User: The target is a type II toxin-antitoxin system RelE/ParE family toxin from Sphingomonadaceae.

Target sequence: MYQVTFYETNGGNEVVLDFLRSLPHSDRKIVGEDLKALQFGYPLGMPLCRHLRSQIWELRSSLPSKREVRLLFFFHGASQQIIVLHGFIKTSRTTPKSDIDLAERRKKEFQ

Starting minibinder: SEEIKQIIDDLKWLLILLTFLMQEIERGLLSAKKAREKFEKLLKEAIEVFNEFGYPSAAEAIKNFKTAKELYDYLEEAAKELEKQ

The two are predicted to dock like this:
């Protein structure tokens, strides 16, 4: 079972959790439930997750607010962790390059 | 009511985060210092939820909790009691 871990900056800022805390009550609970499901390899056979590039994956949650929340994460196999790198609200049908680039920079910290 | 639904959702959110924390602790993924820091932030968040929604007795009951399991068990029971309303 993979352990869910949220990225923190070097100063200890909980940038991903703070994004989730900014969501409506029901939205953040549902994102949390989706992350629990992710721990059991569930999204590998489900359309909720897709691979983007550089082994970065995108989790999509179906939310009551209709916000298109996206979490970018990767599987850190050495530690069996799902490391959630970045969260954002998607305003177009494609994941912006700036969001993918940020996640890639953060992922390199785990090399 | 909408307020009851909102506090239940927040308690369930906190239960999920506590589950992740207890898993990290069990797997030895955190130093003792980091585990205390993460627990104290979740405890503070739980206290804020209870005060925001008008349950200061619950906020008082948890303020001196020392373990993620104590907090988890209390929040789980609180969510169940609120669901009866």
């Amino acid at each position: 079972m993979y352990q869910v871990t949220f990225y923190e900056t070097n100063g200890g800022n909980e940038v991903v959790l703070d994004f989730l805390r900014s969501l409506p009550h029901s939205d953040r609970k549902i994102v949390g439930e989706d992350l629990k499901a992710l721990q059991f390899g569930y999204p590998l056979g489900m359309p909720l997750c897709r691979h983007l590039r550089s082994q970065i994956w995108e989790l999509r949650s179906s939310l009551p607010s209709k916000r298109e929340v996206r979490l970018l994460f990767f599987f850190h196999g050495a530690s069996q962790q799902i490391i959630v790198l970045h969260g954002f609200i998607k305003t177009s049908r494609t994941t912006p390059k700036s969001d993918i680039d940020l996640a890639e920079r953060r992922k390199k910290e785990f090399q | 009511s909408e307020e009851i639904k909102q506090i239940i959702d927040d308690l369930k959110w906190l239960l999920i985060l506590l589950t992740f924390l207890m898993q990290e602790i069990e797997r030895g993924l955190l130093s003792a210092k980091k585990a205390r820091e993460k627990f104290e932030k979740l405890l503070k968040e739980a206290i804020e939820v209870f005060n925001e929604f008008g349950y200061p007795s619950a906020a008082e009951a948890i303020k001196n909790f020392k373990t993620a399991k104590e907090l988890y068990d209390y929040l789980e029971e609180a969510a169940k009691e609120l669901e009866k309303q």

Model: Every structure and binding effect here is computed by a prediction model rather than measured.

User: Is Phe20→Tyr + Glu45→Ala in the binder expected to increase affinity?

Model: No, a large decrease is expected, and the complex cannot be modelled reliably. Phe20, on the binder's first helix, nestles among target Val4, Phe6 and Leu35, where an added hydroxyl may fit poorly. Ala45, on the second helix, cannot keep the salt bridge to target Arg21. Either could be responsible.

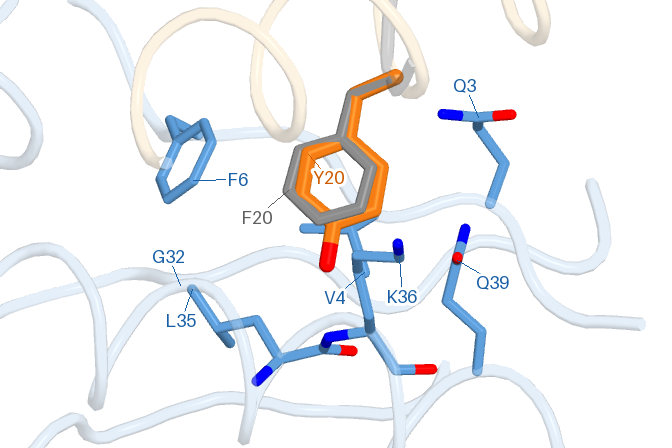
Phe20→Tyr overlaid on the earlier pose near target Val4, Phe6 and Leu35, with old side chains gray, new ones orange and target residues blue. These views use one predicted model apiece and draw its polar contacts as dashes; a bond that most other predictions lack is treated as absent in the text.

User: Does Lys5→Asn + Asp9→Tyr + Leu29→Asn reduce affinity?

Model: Yes, predicted affinity decreases. Tyr9 still touches target His25, Ser26 and Lys29 but loses aspartate's salt bridge to that lysine, a plausible cost. Loop residue Asn29 trades packing against target Gln3 and Gln81 for a hydrogen bond to Gln3. Position 5 has no lasting contact either way.

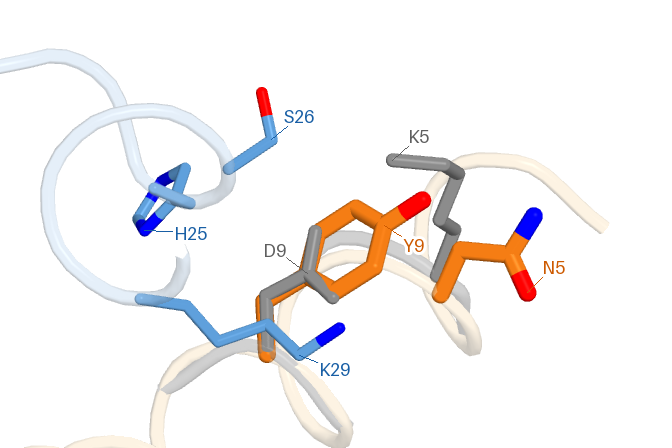
Asp9→Tyr and Lys5→Asn with target His25, Ser26 and Lys29.

User: Can you tell me whether Trp13→Phe + Thr19→Glu damages the interface?

Model: No, it is predicted to benefit binding, and this candidate becomes the baseline. Phe13 keeps tryptophan's contacts with target Leu20 and Arg28, exchanging Leu17 for Lys29. Glu19 reaches target Lys36 with a salt bridge where threonine made no stable contact. Both the smaller ring and the new charge pair may help.

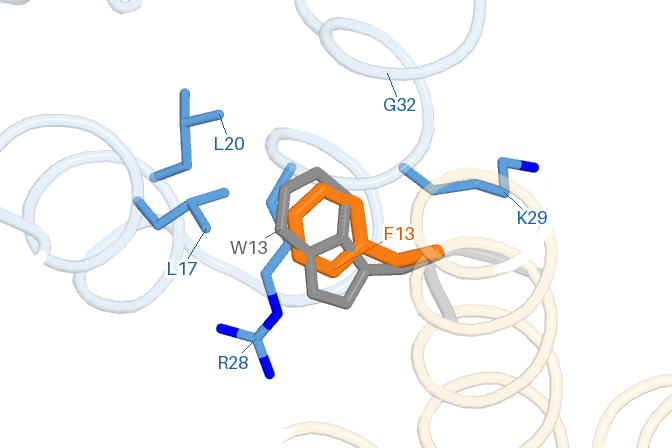
Trp13→Phe with target Leu17, Leu20, Arg28 and Lys29.

User: Is Asp10→Gln + Phe13→Asp a gain-of-affinity change?

Model: No, predicted affinity drops sharply, with no dependable binding mode. Asp10 hydrogen-bonds to target His25 and pairs with Arg28. Glutamine removes that charge, while Asp13 puts one where a ring met target Leu20, probably an unfavorable exchange.

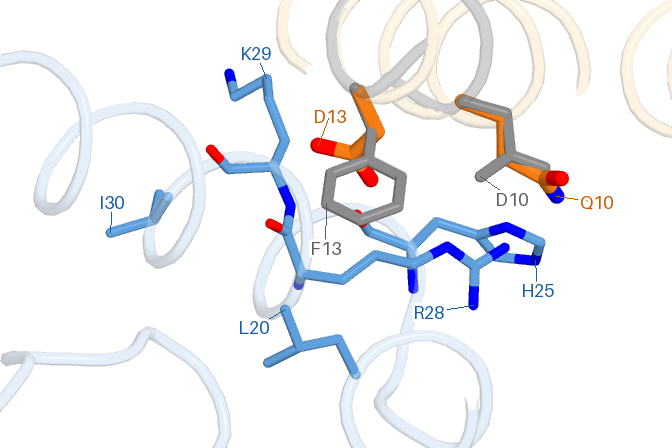
Phe13→Asp and Asp10→Gln overlaid on the earlier pose near target Leu20, His25 and Arg28.

User: Describe the change in predicted affinity from Asp10→His + Phe13→Ile + Phe53→Ser.

Model: It falls steeply, and the binder's placement becomes uncertain. Ile13 stays hydrophobic but lacks the flat ring, and His10 gives up the acid facing target Arg28. Phe53 only grazes target His25, so the other mutations seem likelier causes.

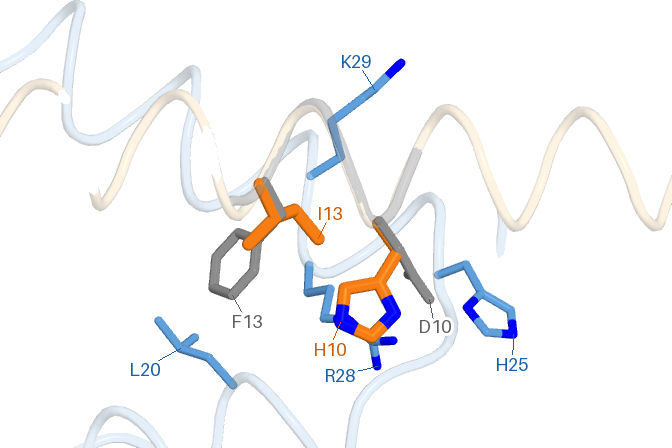
Phe13→Ile and Asp10→His overlaid on the earlier pose near target Leu20, His25 and Arg28.

User: Does Asp9→Leu + Asp10→Trp weaken binding?

Model: Yes, greatly, according to the model, which finds no convincing complex. These aspartates pair with target Lys29 and Arg28, and hydrophobic replacements presumably leave that basic patch without partners.

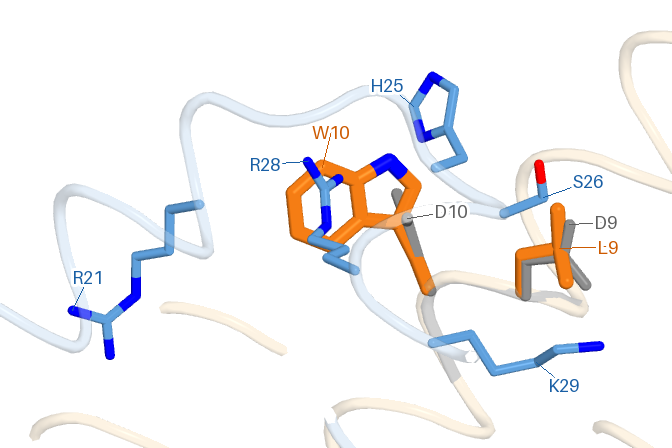
Asp9→Leu and Asp10→Trp overlaid on the earlier pose near target His25, Arg28 and Lys29.

User: Should Ile16→Val + Phe20→Glu + Leu29→Lys increase affinity?

Model: No, a large decrease is expected, without a trustworthy pose. Glu20 would put a charge among target Val4, Phe6 and Leu35, my main suspect. However, Val16 also shortens the side chain lying against target Gly32, and Lys29 replaces the leucine beside target Gln3 and Gln81.

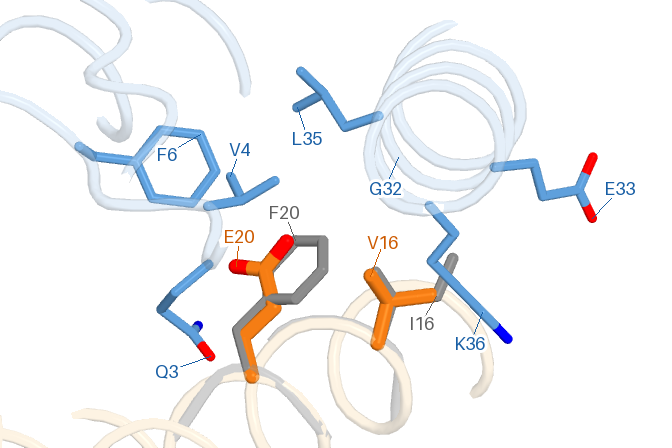
Phe20→Glu and Ile16→Val overlaid on the earlier pose near target Val4, Phe6, Gly32 and Leu35.

User: Does Glu37→Arg + Lys41→Asn + Glu45→Asp reduce affinity?

Model: No, predicted affinity increases, making this candidate the baseline. All three sit on the second helix. Asn41 hydrogen-bonds to target Glu14, which lysine only brushed. The shorter Asp45 keeps the salt bridge to target Arg21, and Arg37 comes just within reach of target Glu8 and Gly12. Elsewhere, binder Phe13 gains contact with target Gly32 and binder Gln23 bonds to target Gln3, although binder Lys34 loses its salt bridge. No single mutation can take the credit.

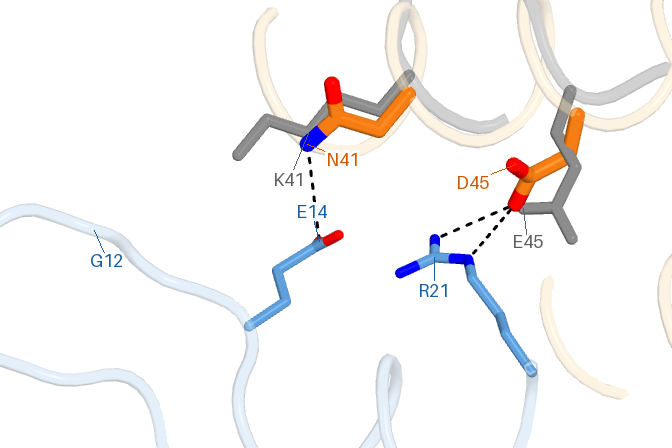
Lys41→Asn and Glu45→Asp with target Gly12, Glu14 and Arg21.

User: Would Glu19→Asp + Arg27→Gln damage the interface?

Model: No, modelled binding holds about steady, and the baseline stays. Asp19 hardly reaches target Lys36, and Gln27 loses arginine's hydrogen bonds to the backbone of target Met1 and Gln80. Those interactions therefore look dispensable here.

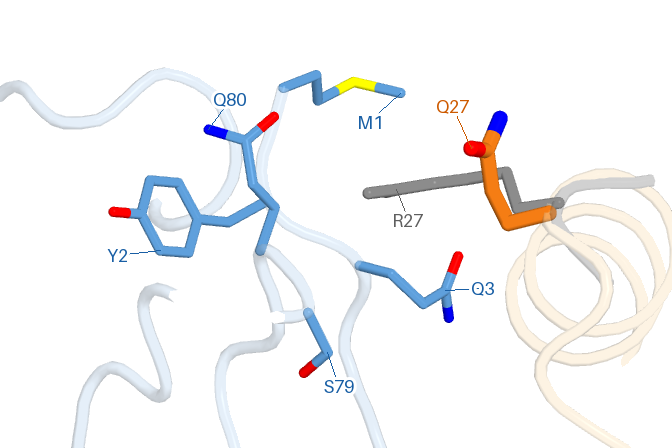
Arg27→Gln with target Met1, Gln3 and Gln80.

User: Is Asp9→Gly + Arg27→Val + Phe53→Asn a gain in affinity?

Model: No, it lowers predicted affinity. Gly9 loses the hydrogen bond to target Ser26 and the salt bridge to Lys29, and glycine can loosen a helix. Val27 merely rests against target Gln3, while Asn53 leaves target His25. Since losing Arg27 was tolerated before, position 9 is the stronger suspect.

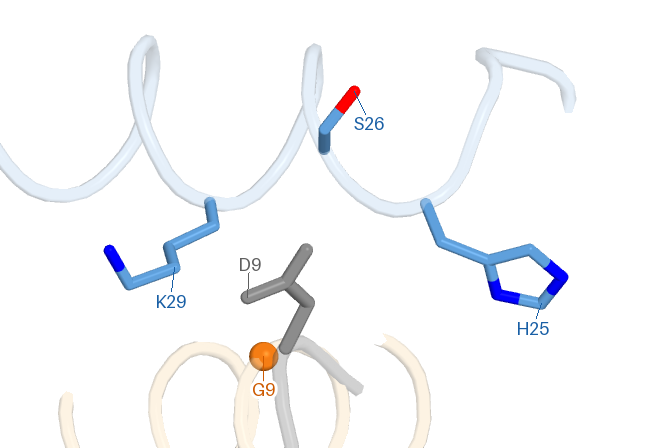
Asp9→Gly with target His25, Ser26 and Lys29.

User: How does predicted affinity change with Lys33→Glu + Asn41→Arg + Lys69→Arg?

Model: It stays about level, so the baseline is kept. Arg41 replaces a hydrogen bond with salt bridges to target Glu14 and Asp18, but also approaches the positive Arg21, which may cancel the benefit. Positions 33 and 69 make no persistent target contact.

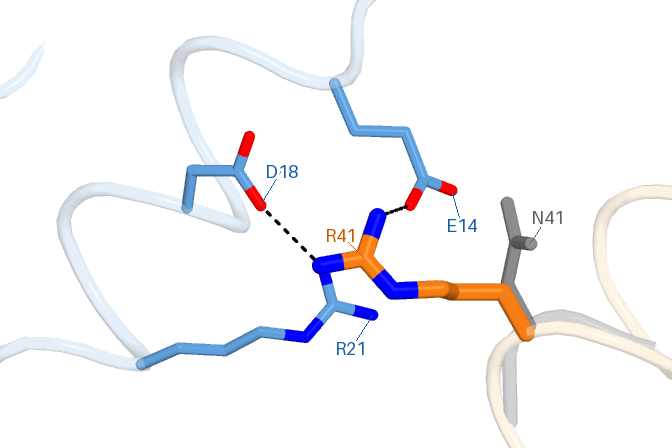
Asn41→Arg with target Glu14, Asp18 and Arg21.

User: Does Asp9→Ser + Glu24→His + Arg27→Met reduce affinity?

Model: Yes, a reduction is predicted. Ser9 still touches target His25 and Lys29 but loses the salt bridge and the bond to Ser26. His24 keeps the hydrogen bond to target Thr5 and adds one to Val4's backbone, while Met27 trades backbone bonds for contact with target Gln3. The missing charge at position 9 again offers an explanation.

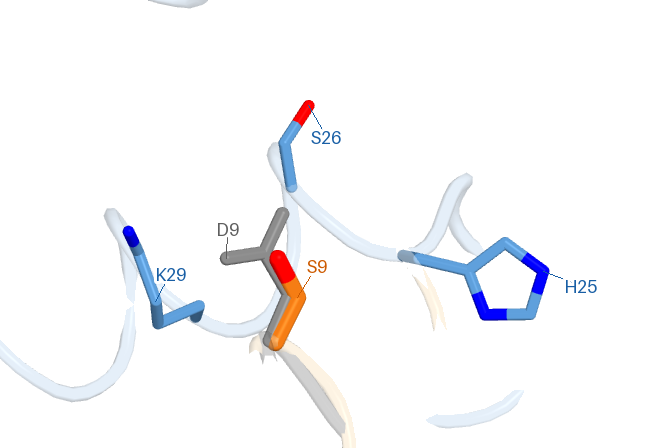
Asp9→Ser with target His25, Ser26 and Lys29.

User: Is Phe13→Thr + Glu19→Ala + Glu52→Lys expected to raise affinity?

Model: No, a steep decline is expected, and no reliable pose emerges. Threonine is probably too small to cover the surface from target Leu20 to Gly32 as Phe13 does. Ala19 also cannot pair with target Lys36, and Lys52 reverses a charge at the interface's edge, near target His25.

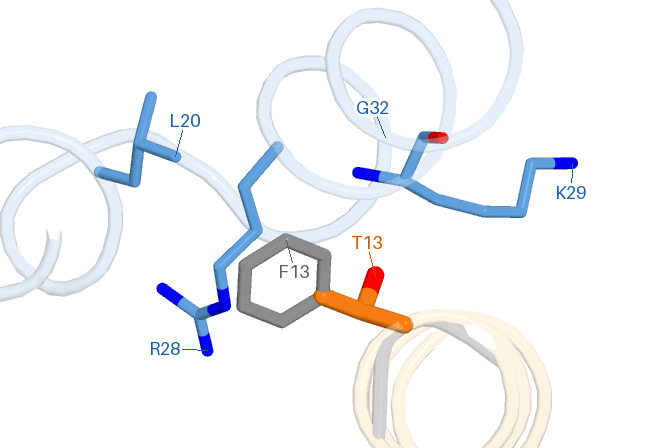
Phe13→Thr overlaid on the earlier pose near target Leu20, Arg28, Lys29 and Gly32.

User: Does Asp9→Gln + Ile16→Gln + Glu19→Gln lower affinity?

Model: Yes, predicted affinity plunges, leaving the docking uncertain. The acids facing target Lys29 and Lys36 are neutralized, and a polar amide replaces the isoleucine against target Gly32 and Glu33. These losses may compound.

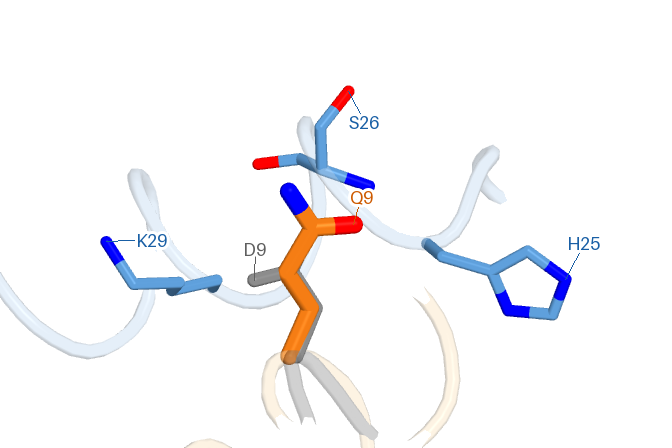
Asp9→Gln with target His25, Ser26 and Lys29.

User: Can you say whether Phe13→Trp + Glu19→Thr + Arg37→Lys harms the interface?

Model: Yes, modelled binding suffers. Restoring Trp13 regains target Leu17 but loses Lys29, and Thr19 drops the salt bridge to target Lys36. Lys37 gives up only faint contacts. This supports the earlier gain from Phe13 and Glu19 without separating them.

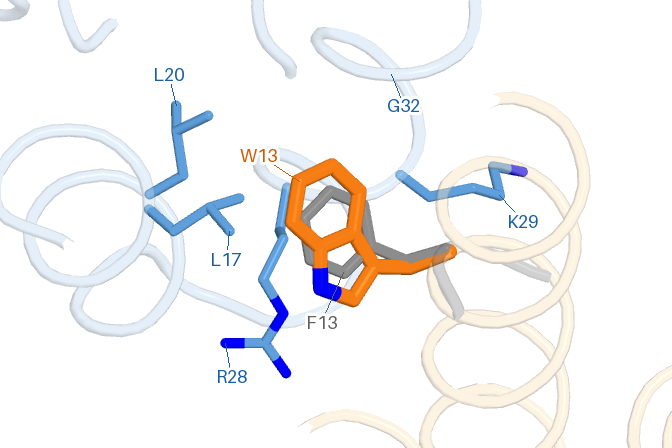
Phe13→Trp with target Leu17, Leu20, Arg28 and Lys29.

User: Is Lys12→Ser + Asp45→Pro a gain-of-affinity change?

Model: No, it reduces predicted affinity. Ser12 preserves contact with target Lys29, but Pro45 loses the salt bridge to target Arg21. Proline may also distort the second helix, consistent with binder Phe53 slipping off target His25.

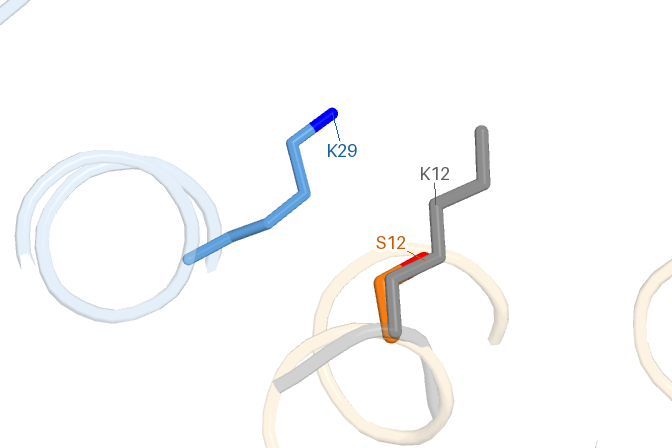
Lys12→Ser with target Lys29.

User: Describe the predicted effect of Phe13→Tyr + Glu19→Asp.

Model: Predicted affinity falls sharply. Tyr13 keeps target Arg28 and Lys29 but loses Leu20 and Gly32, while Asp19 only skims target Lys36. Asp19 was tolerated in an earlier candidate, so tyrosine is the likely cause, perhaps because its hydroxyl resists burial.

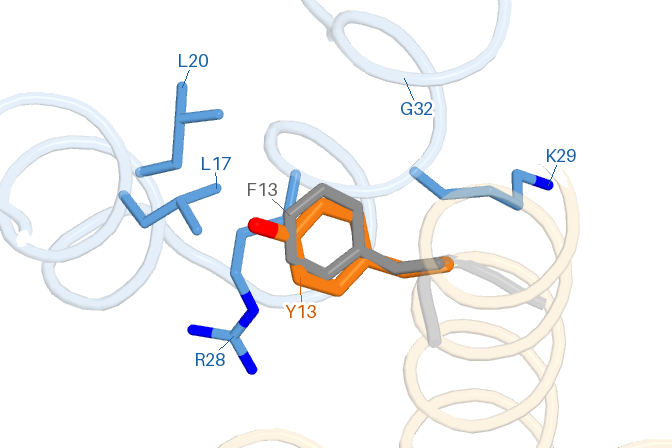
Phe13→Tyr with target Leu20, Arg28, Lys29 and Gly32.

User: Does Ile16→Asn + Glu24→Tyr reduce affinity?

Model: Yes, a large reduction is predicted, with no credible arrangement of the complex. Asn16 puts a polar group where isoleucine covers target Gly32. The bulky Tyr24 may also disrupt glutamate's contacts with target Gln3 and Thr5.

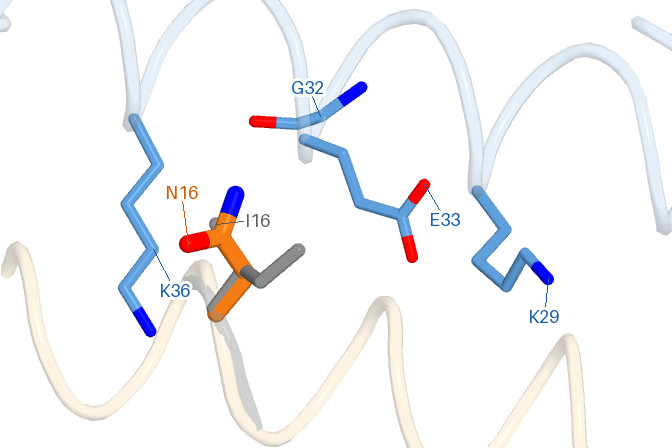
Ile16→Asn overlaid on the earlier pose near target Gly32, Glu33 and Lys36.

User: Which design is best overall, and what does this target want?

Model: The best predicted binder carries Trp13→Phe + Thr19→Glu + Glu37→Arg + Lys41→Asn + Glu45→Asp.

Its sequence is: SEEIKQIIDDLKFLLILLEFLMQEIERGLLSAKKARRKFENLLKDAIEVFNEFGYPSAAEAIKNFKTAKELYDYLEEAAKELEKQ

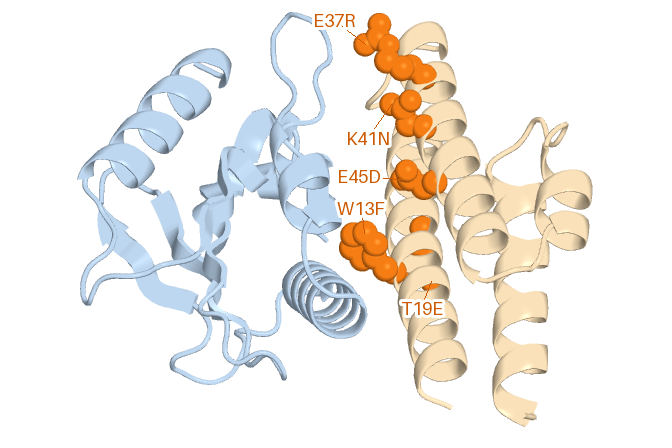
The final complex, with the target pale blue, the binder pale orange and side chains differing from the start as orange spheres.

The predictions favor a first helix with a hydrophobic core: Phe13 against target Leu20 and Arg28, Ile16 over target Gly32, and Phe20 among target Val4, Phe6 and Leu35. Around it they favor acids, with binder Asp9, Asp10 and Asp45 meeting target Lys29, Arg28 and Arg21, respectively. Glu19 pairs with target Lys36, though that bridge and the bonds from binder Arg27 seem less essential. Position 41 appears to accept asparagine or arginine beside target Glu14.

Because the mutations come in groups, individual roles remain inferences. The predictions argue against polar or smaller side chains in the core, tyrosine at position 13 or 20, proline at 45, and removing the negative charge at 9 or 10.